Biochemist: The target is a Rieske domain-containing protein from Flavobacteriia, with this sequence: MIKKTACLLLFSLLLNCSDTTNLANCIRSFNVSVVTDLNNPSLINAQTPGGFAELAGGNKGILLFNKNGTDFVAFDRFCPSNDCTTPMIFENRLLKCSCDDGTYSVDFGGAPQKDGFDCPAIEYRVTKNGSSIRISNF

The starting design is a 70-residue helical minibinder: NMLRRYANMIIFKIQQPRGLELLREMLQLVQYFRELVRESPDRREAARLLREVIREYRRRMEEMRRRQNQ

Computed backbone of the complex, before any changes:
């Protein structure tokens, strides 16, 4: 008697699908392969620690950020909430959306910094060979 | 809620690679998250989030292996 009721209650708990992350609505990157060179004058500000450059490519352009003189990170400037066609601005190690309050840390893989934002900024792999830079997701 | 944001970020990064080699490099990120979860005061939520991260990594690895064996 109670055993059937307990099984039904347990089954109902298993049907609560709160285990999944809320990433299904996030825009996925397409294939990106951008090759450039640090000696390019447009990249002058990316040659120093804390400096950055904005490149064509990806969905809404690519931020290339020099973390410490040797390590680079790259992010799509696409607003992760998909509510803005304007590329994000970069200020104080944060990518900031113009159309909402979303801010995304380049120090933490593009993670959103405010409650209510679920989708991270899209990050690309940066490989360096001499002055040559490749930004890709494959 | 910071642990959830980290888990979401890691899952999102696991979903981006378009090749097996890059996806294999992300195993370190999964292992880092396992260490982070050990320090969480909310043990049930931490265990749930860790299962989600591992499940997604395994799913992606299987997907990439299938594509490579075509």
């Amino acid at each position: 008697m109670i055993k059937k009721t307990a099984c039904l209650l347990l089954f109902s708990l298993l049907l609560n699908c709160s285990d999944t992350t809320n990433l299904a609505n996030c825009i996925r990157s397409f294939n990106v392969s951008v090759v450039t060179d640090l000696n390019n004058p447009s990249l002058i500000n990316a040659q120093t620690p804390g400096g950055f450059a904005e490149l064509a490519g990806g969905n809404k352009g690519i931020l290339l950020f020099n973390k410490n003189g040797t390590d680079f990170v790259a992010f799509d400037r696409f607003c992760p909430s998909n509510d803005c066609t304007t590329p994000m601005i970069f200020e104080n190690r944060l990518l900031k959306c113009s159309c909402d309050d979303g801010t995304y840390s380049v120090d933490f893989g593009g993670a959103p910094q405010k409650d209510g934002f679920d989708c991270p900024a899209i990050e690309y792999r940066v490989t360096k060979n001499g002055s040559s830079i490749r930004i890709s997701n494959f | 809620n910071m642990l959830r944001r980290y888990a979401n970020m890691i899952i999102f990064k696991i979903q981006q690679p378009r090749g097996l080699e890059l996806l294999r490099e992300m195993l370190q990120l999964v292992q880092y998250f396992r260490e982070l979860v050990r320090e969480s005061p909310d043990r049930r939520e931490a265990a749930r989030l860790l299962r989600e991260v591992i499940r997604e990594y395994r799913r992606r690895m299987e997907e990439m292996r299938r594509r490579q064996n075509q």

Where does it sit?

Structural biologist: Mostly on loops. The target offers hydrophobic side chains such as L23, F108, P120 and I122, alongside charged D115, E123 and R125. The structures and binding effects I describe are all computed predictions, not measurements. I will mark target residues as such; the rest are the binder's.

Biochemist: Q28, in helix 3, has no steady target contact. Does Q28S improve or worsen binding?

Structural biologist: It improves predicted binding and becomes the running best. S28 has no steady contact either, but the pose shifts: Q16 hydrogen-bonds to the target's I27 backbone, and P17 meets target R28. The benefit is presumably indirect.

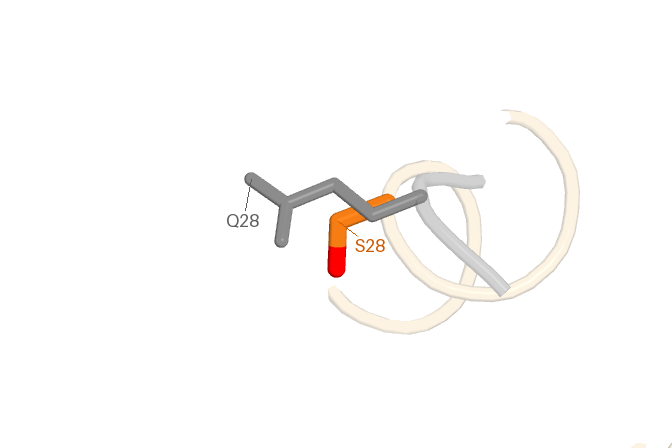
Q28S, with the old side chain gray and the new orange; target residues, blue elsewhere, are too distant to appear. Each close-up shows one of several predicted models, with close polar atoms joined by dashes; the text goes by what most predictions agree on, which may be fewer bonds.

Biochemist: I11 rests on target L23, and E25 forms a salt bridge with target R125. Is my colleague right that I11F with E25A binds more poorly?

Structural biologist: Yes, according to the prediction. No reliable pose emerges. Crowding by the ring or loss of the salt bridge could be responsible.

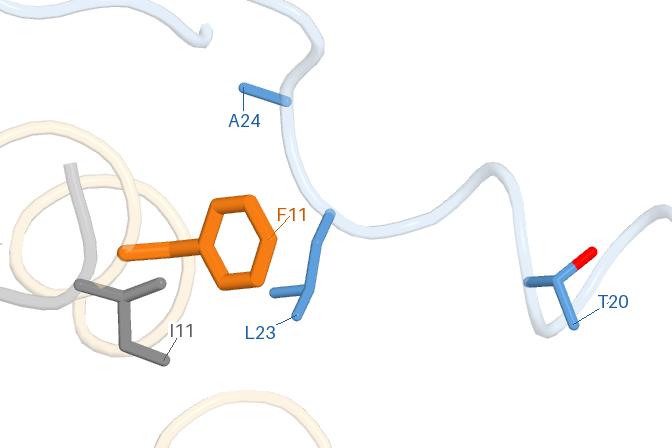
I11F beside target T20, L23 and A24.

Biochemist: What do M2A, L22I and Y32A do to binding? Only L22, in helix 2, has steady contacts, with target R125, N137 and F138.

Structural biologist: They strengthen predicted binding, and all carry forward. I22 keeps those partners, while G19 gains a backbone hydrogen bond with target N137. Isoleucine may seat this region better, but no replacement can be credited alone.

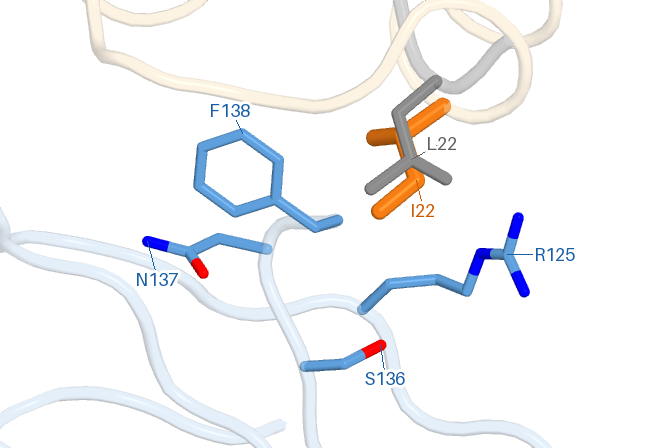
L22I beside target R125, N137 and F138.

Biochemist: R5, in helix 1, pairs with target D115. Does R5M help or hurt?

Structural biologist: It hurts modelled binding. Methionine only grazes target P112 and cannot form the salt bridge, suggesting that the positive charge matters here.

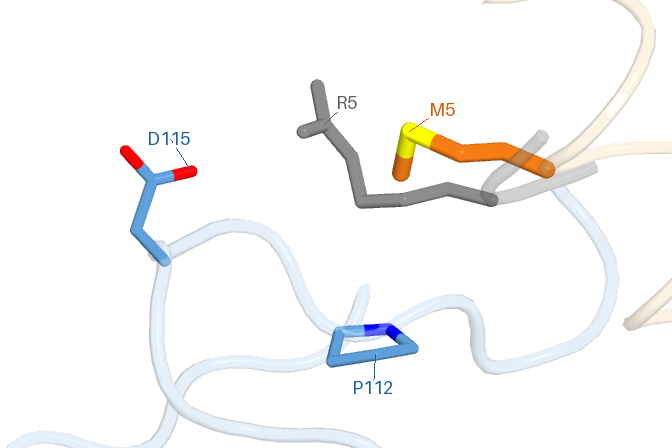
R5M beside target P112 and D115.

Biochemist: F12 lies against target C26, P120 and I122; loop residue Q16 hydrogen-bonds to target I27 and S29; I22 contacts target R125, N137 and F138. Does combining F12K, Q16Y and I22E weaken binding, as my colleague thinks?

Structural biologist: Yes, predicted binding is far weaker, with no dependable pose. Putting charges at hydrophobic packing positions is a plausible cause, though the tyrosine may contribute.

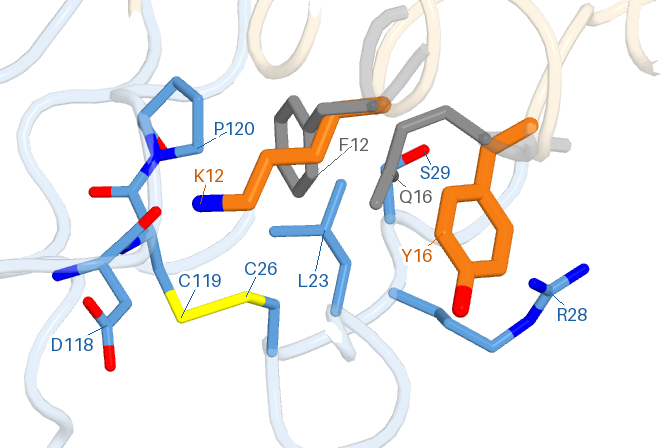
F12K and Q16Y, laid onto the earlier pose, near target C26, R28, S29 and P120.

Biochemist: R18 brushes target E123, N137 and F138, E21 pairs with target R125, and E52 contacts target S18 and T20. What do R18H, E21V and E52D do?

Structural biologist: They weaken computed binding. H18 gains hydrogen bonds to target S29, N31 and N137, but V21 loses the salt bridge and the shorter D52 loses its contacts. Those losses may outweigh the gains.

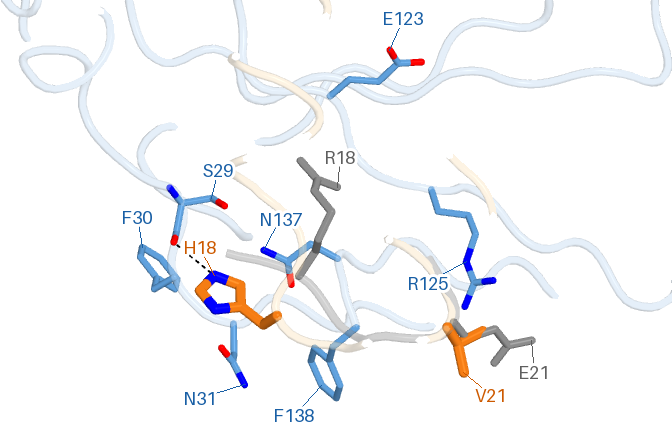
R18H and E21V beside target S29, N31, R125 and N137.

Biochemist: I22 still sits against target R125, N137 and F138. Does I22Y improve or worsen binding?

Structural biologist: It worsens it in the model. Tyrosine retains only target F138, and Q16 loses its bonds to the target backbone. The ring is probably too bulky to sit as isoleucine does.

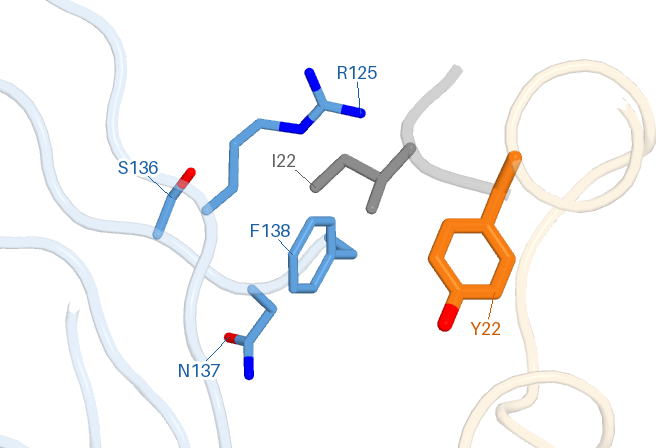
I22Y beside target R125, N137 and F138.

Biochemist: R5 pairs with target D115, and Q15's backbone hydrogen-bonds to target R28. My colleague expects poorer binding from R5F with Q15H. Do you agree?

Structural biologist: Yes, it is predicted to be far poorer. F5 meets target F108 and H15 meets target L23 and R28, but the pose shifts, costing I11 and F12 packing contacts. Losing the salt bridge may help unseat helix 1.

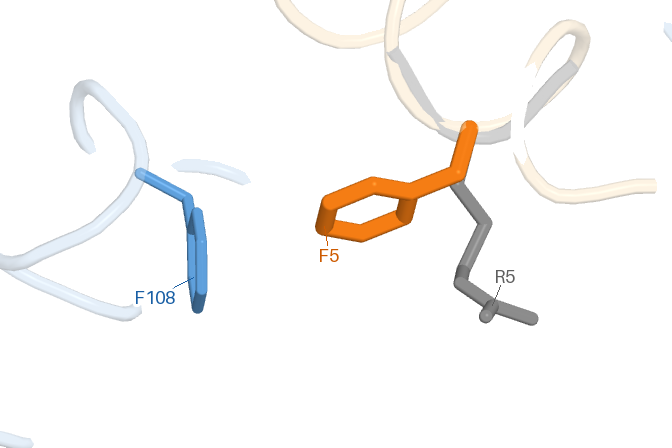
R5F beside target F108, with the old binder laid onto the new pose.

Biochemist: K13 pairs with target E123 and hydrogen-bonds to the target's G109 backbone; E45 and R48, in helix 4, have no steady contacts. What do K13V, E45N and R48H do?

Structural biologist: They greatly weaken predicted binding, leaving the pose uncertain. I suspect K13V, since valine can make neither polar interaction, but this variant does not isolate it.

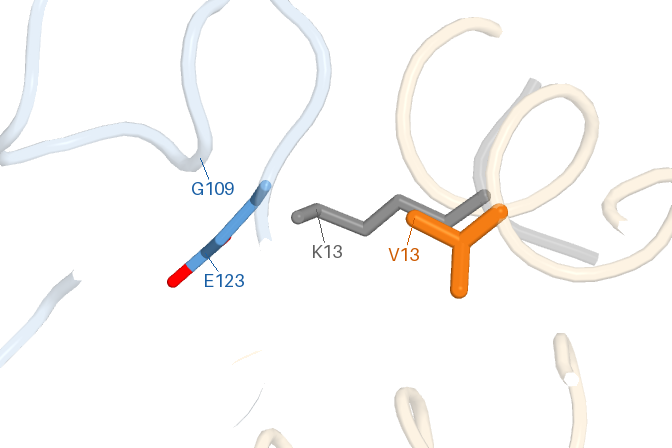
K13V, laid onto the earlier pose, beside target G109 and E123.

Biochemist: Is F12W with R48N better or worse? F12 touches target C26, P120 and I122, while R48 has no steady partner.

Structural biologist: Far worse for modelled binding. Tryptophan keeps those partners and adds target L23, yet Q16 loses its hydrogen bonds to target I27 and S29. The larger ring may displace the neighbouring binder loop.

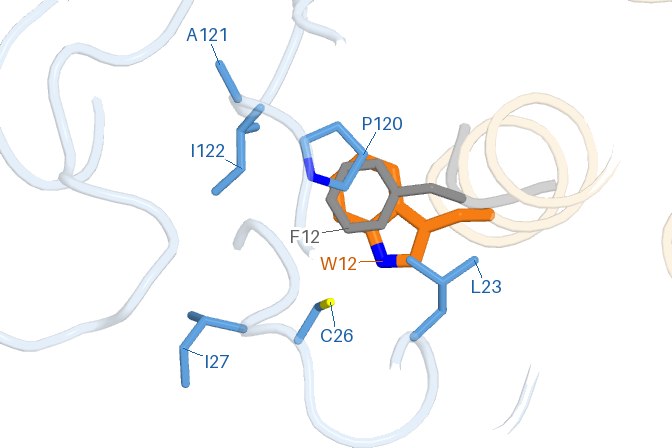
F12W beside target L23, C26, P120 and I122.

Biochemist: Q16 has those bonds to target I27 and S29 in the running best. Does Q16N bind more poorly, as my colleague suspects?

Structural biologist: Yes, that is the prediction. N16 only skims target R28, S29 and N137. The amide remains, but a side chain one carbon shorter probably cannot reach the same partners.

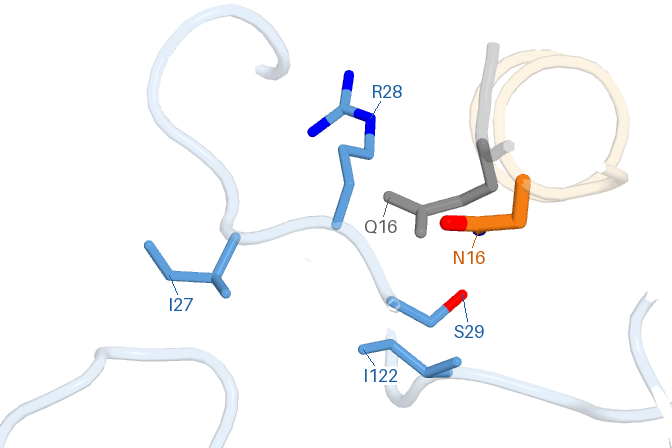
Q16N beside target I27, R28 and S29.

Biochemist: What do I22E and E25D do? I22 contacts target R125, N137 and F138, and E25 pairs with that same arginine.

Structural biologist: They weaken computed binding sharply. Those contacts survive, and E22 adds a hydrogen bond to target S136, but the pose shifts and P17 loses its packing. Partly burying a carboxylate may cost more than the new bond returns.

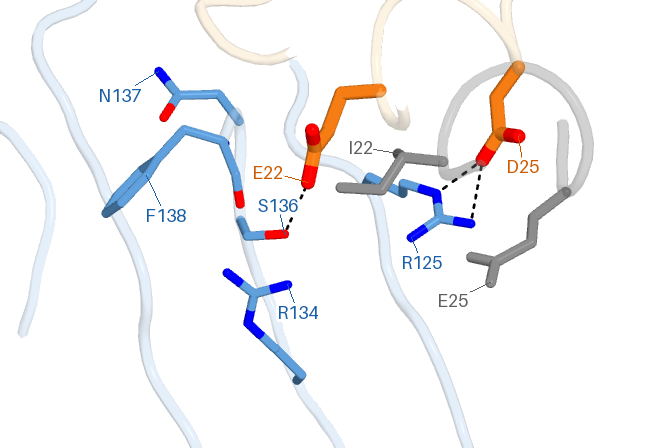
I22E and E25D beside target R125, S136, N137 and F138.

Biochemist: M9 lies on target G109, A111 and P120; Q16 bonds to target I27 and S29; E52 contacts target S18 and T20. Do M9L, Q16L and E52S improve or worsen binding?

Structural biologist: They worsen the predicted binding. L9 keeps only target P120, L16 trades hydrogen bonds for packing against target I27 and I122, and S52 loses contact. Any of these could contribute.

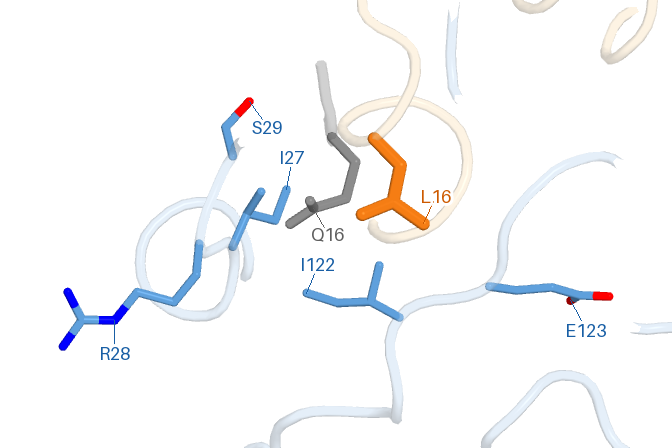
Q16L beside target I27, S29 and I122.

Biochemist: Returning to I22, against target R125, N137 and F138, my colleague thinks I22N binds less well. Is that so?

Structural biologist: Yes, in the model. Asparagine makes only glancing contact with target R125 and F138. Together with the tyrosine and glutamate variants, this suggests a preference for a medium-sized aliphatic side chain.

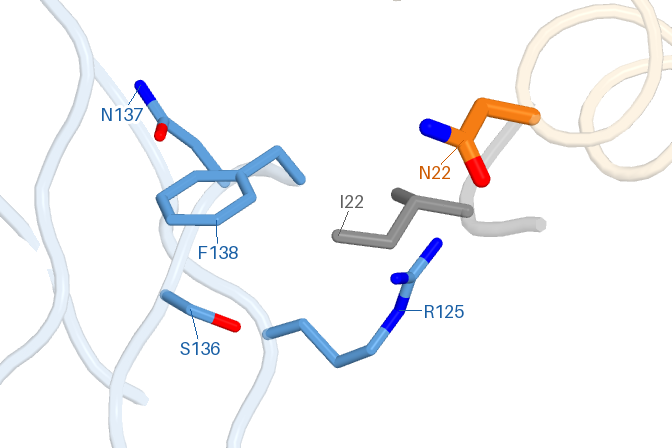
I22N beside target R125, N137 and F138.

Biochemist: R18 only brushes target E123, N137 and F138, and M26, also in a loop, has no steady contact. What do R18Q and M26R do?

Structural biologist: They greatly strengthen predicted binding, giving a new running best. Q18 settles against target R125, N137 and F138, hydrogen-bonding to the last one's backbone. R26 forms a salt bridge with target E123, despite sitting near positive target K67. The pose shifts, and Q16 releases target I27 and S29. Either replacement, or both, could drive the gain.

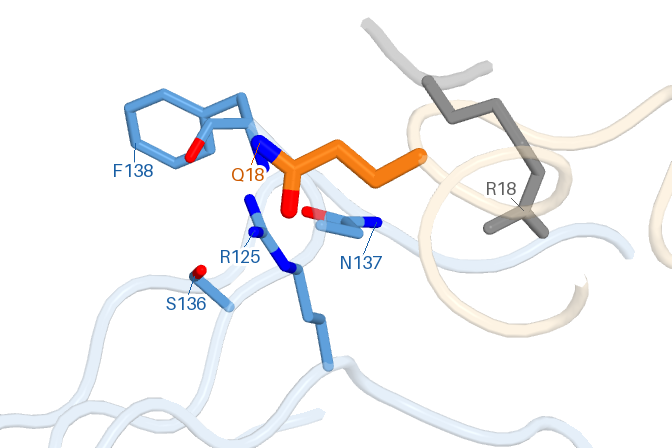
R18Q beside target R125, N137 and F138, with the old binder laid onto the new pose.

Biochemist: P17 now just grazes target N137. Does P17A help or hurt?

Structural biologist: It hurts modelled binding badly. A17 has no steady contact, and Q16 and Q18 lose their bonds to the backbone of target E123 and F138, respectively. Proline's rigidity probably holds its neighbours in place.

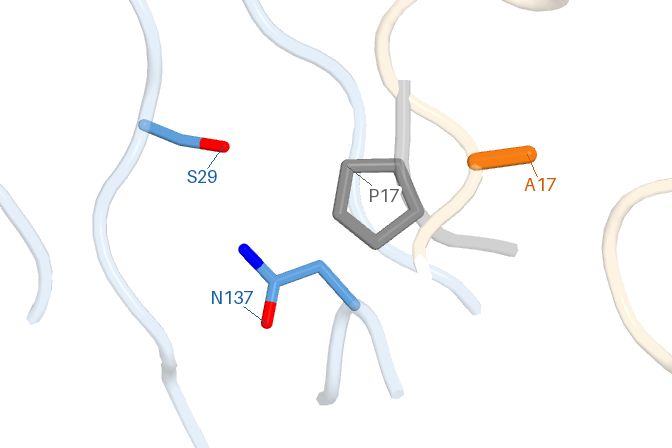
P17A beside target S29 and N137.

Biochemist: M9 still covers target G109, A111 and P120. Is my colleague right to expect poorer binding from M9V?

Structural biologist: Yes, as computed. Valine keeps the same partners, so these contacts do not explain it. Methionine's longer, flexible chain may fit better, which would also suit the M9L result.

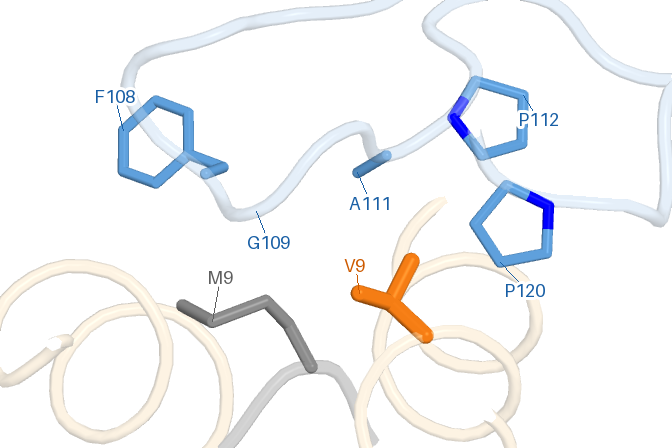
M9V beside target G109, A111 and P120.

Biochemist: Y6 leans on target F108, while E56 has no steady contact. What do Y6S and E56A do?

Structural biologist: They weaken predicted binding greatly. S6 still touches target F108 and hydrogen-bonds to target Q113, but the pose shifts, and N8 and I11 leave target L23. The aromatic ring may help position helix 1, though E56A could also matter.

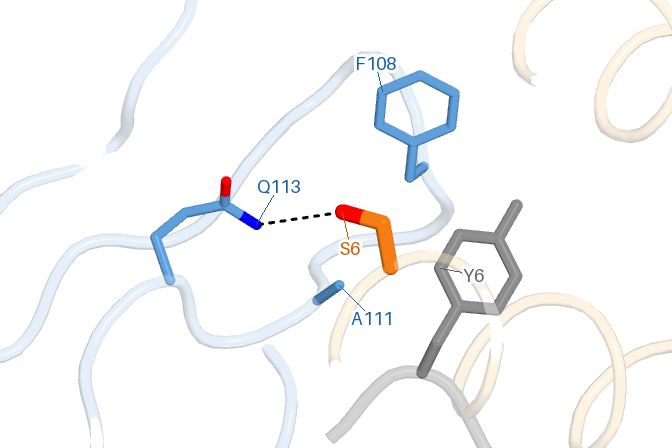
Y6S beside target F108, A111 and Q113.

Biochemist: Which design is best overall?

Structural biologist: The one carrying M2A, R18Q, L22I, M26R, Q28S and Y32A. It is predicted to bind far better than the start, with a confidently modelled interface: NALRRYANMIIFKIQQPQGLEILRERLSLVQAFRELVRESPDRREAARLLREVIREYRRRMEEMRRRQNQ

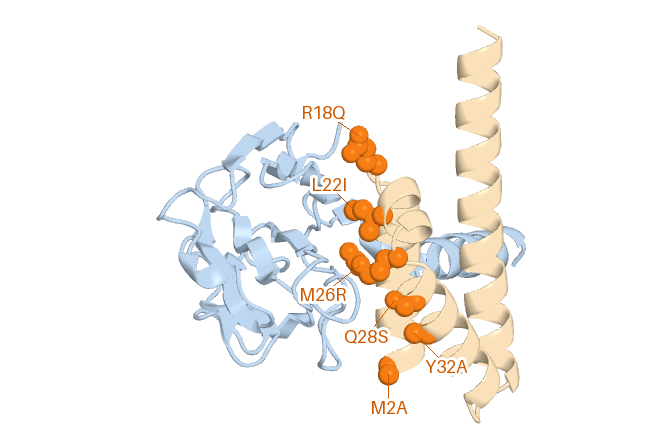
The final complex, with the target pale blue, the binder pale orange and side chains that differ from the start as orange spheres.

Biochemist: So what does this target want from a binder?

Structural biologist: Along helix 1, the predictions favor hydrophobic packing: aromatic Y6 on target F108, flexible M9 over target G109, A111 and P120, I11 on target L23, and F12 against target C26, P120 and I122. They also favor complementary charges, with R5 facing target D115, K13 and R26 facing target E123, and E25 facing target R125. In and beside the loop, they favor glutamines at 16 and 18 that reach the target backbone, a rigid P17 between them, and aliphatic I22.

Several of these preferences are inferred from combined replacements. With that caution, the predictions argue against removing salt bridges, putting extra bulk or charge at 12 or 22, shortening the side chains at 6, 9 or 16, and giving up the proline just because it touches so little.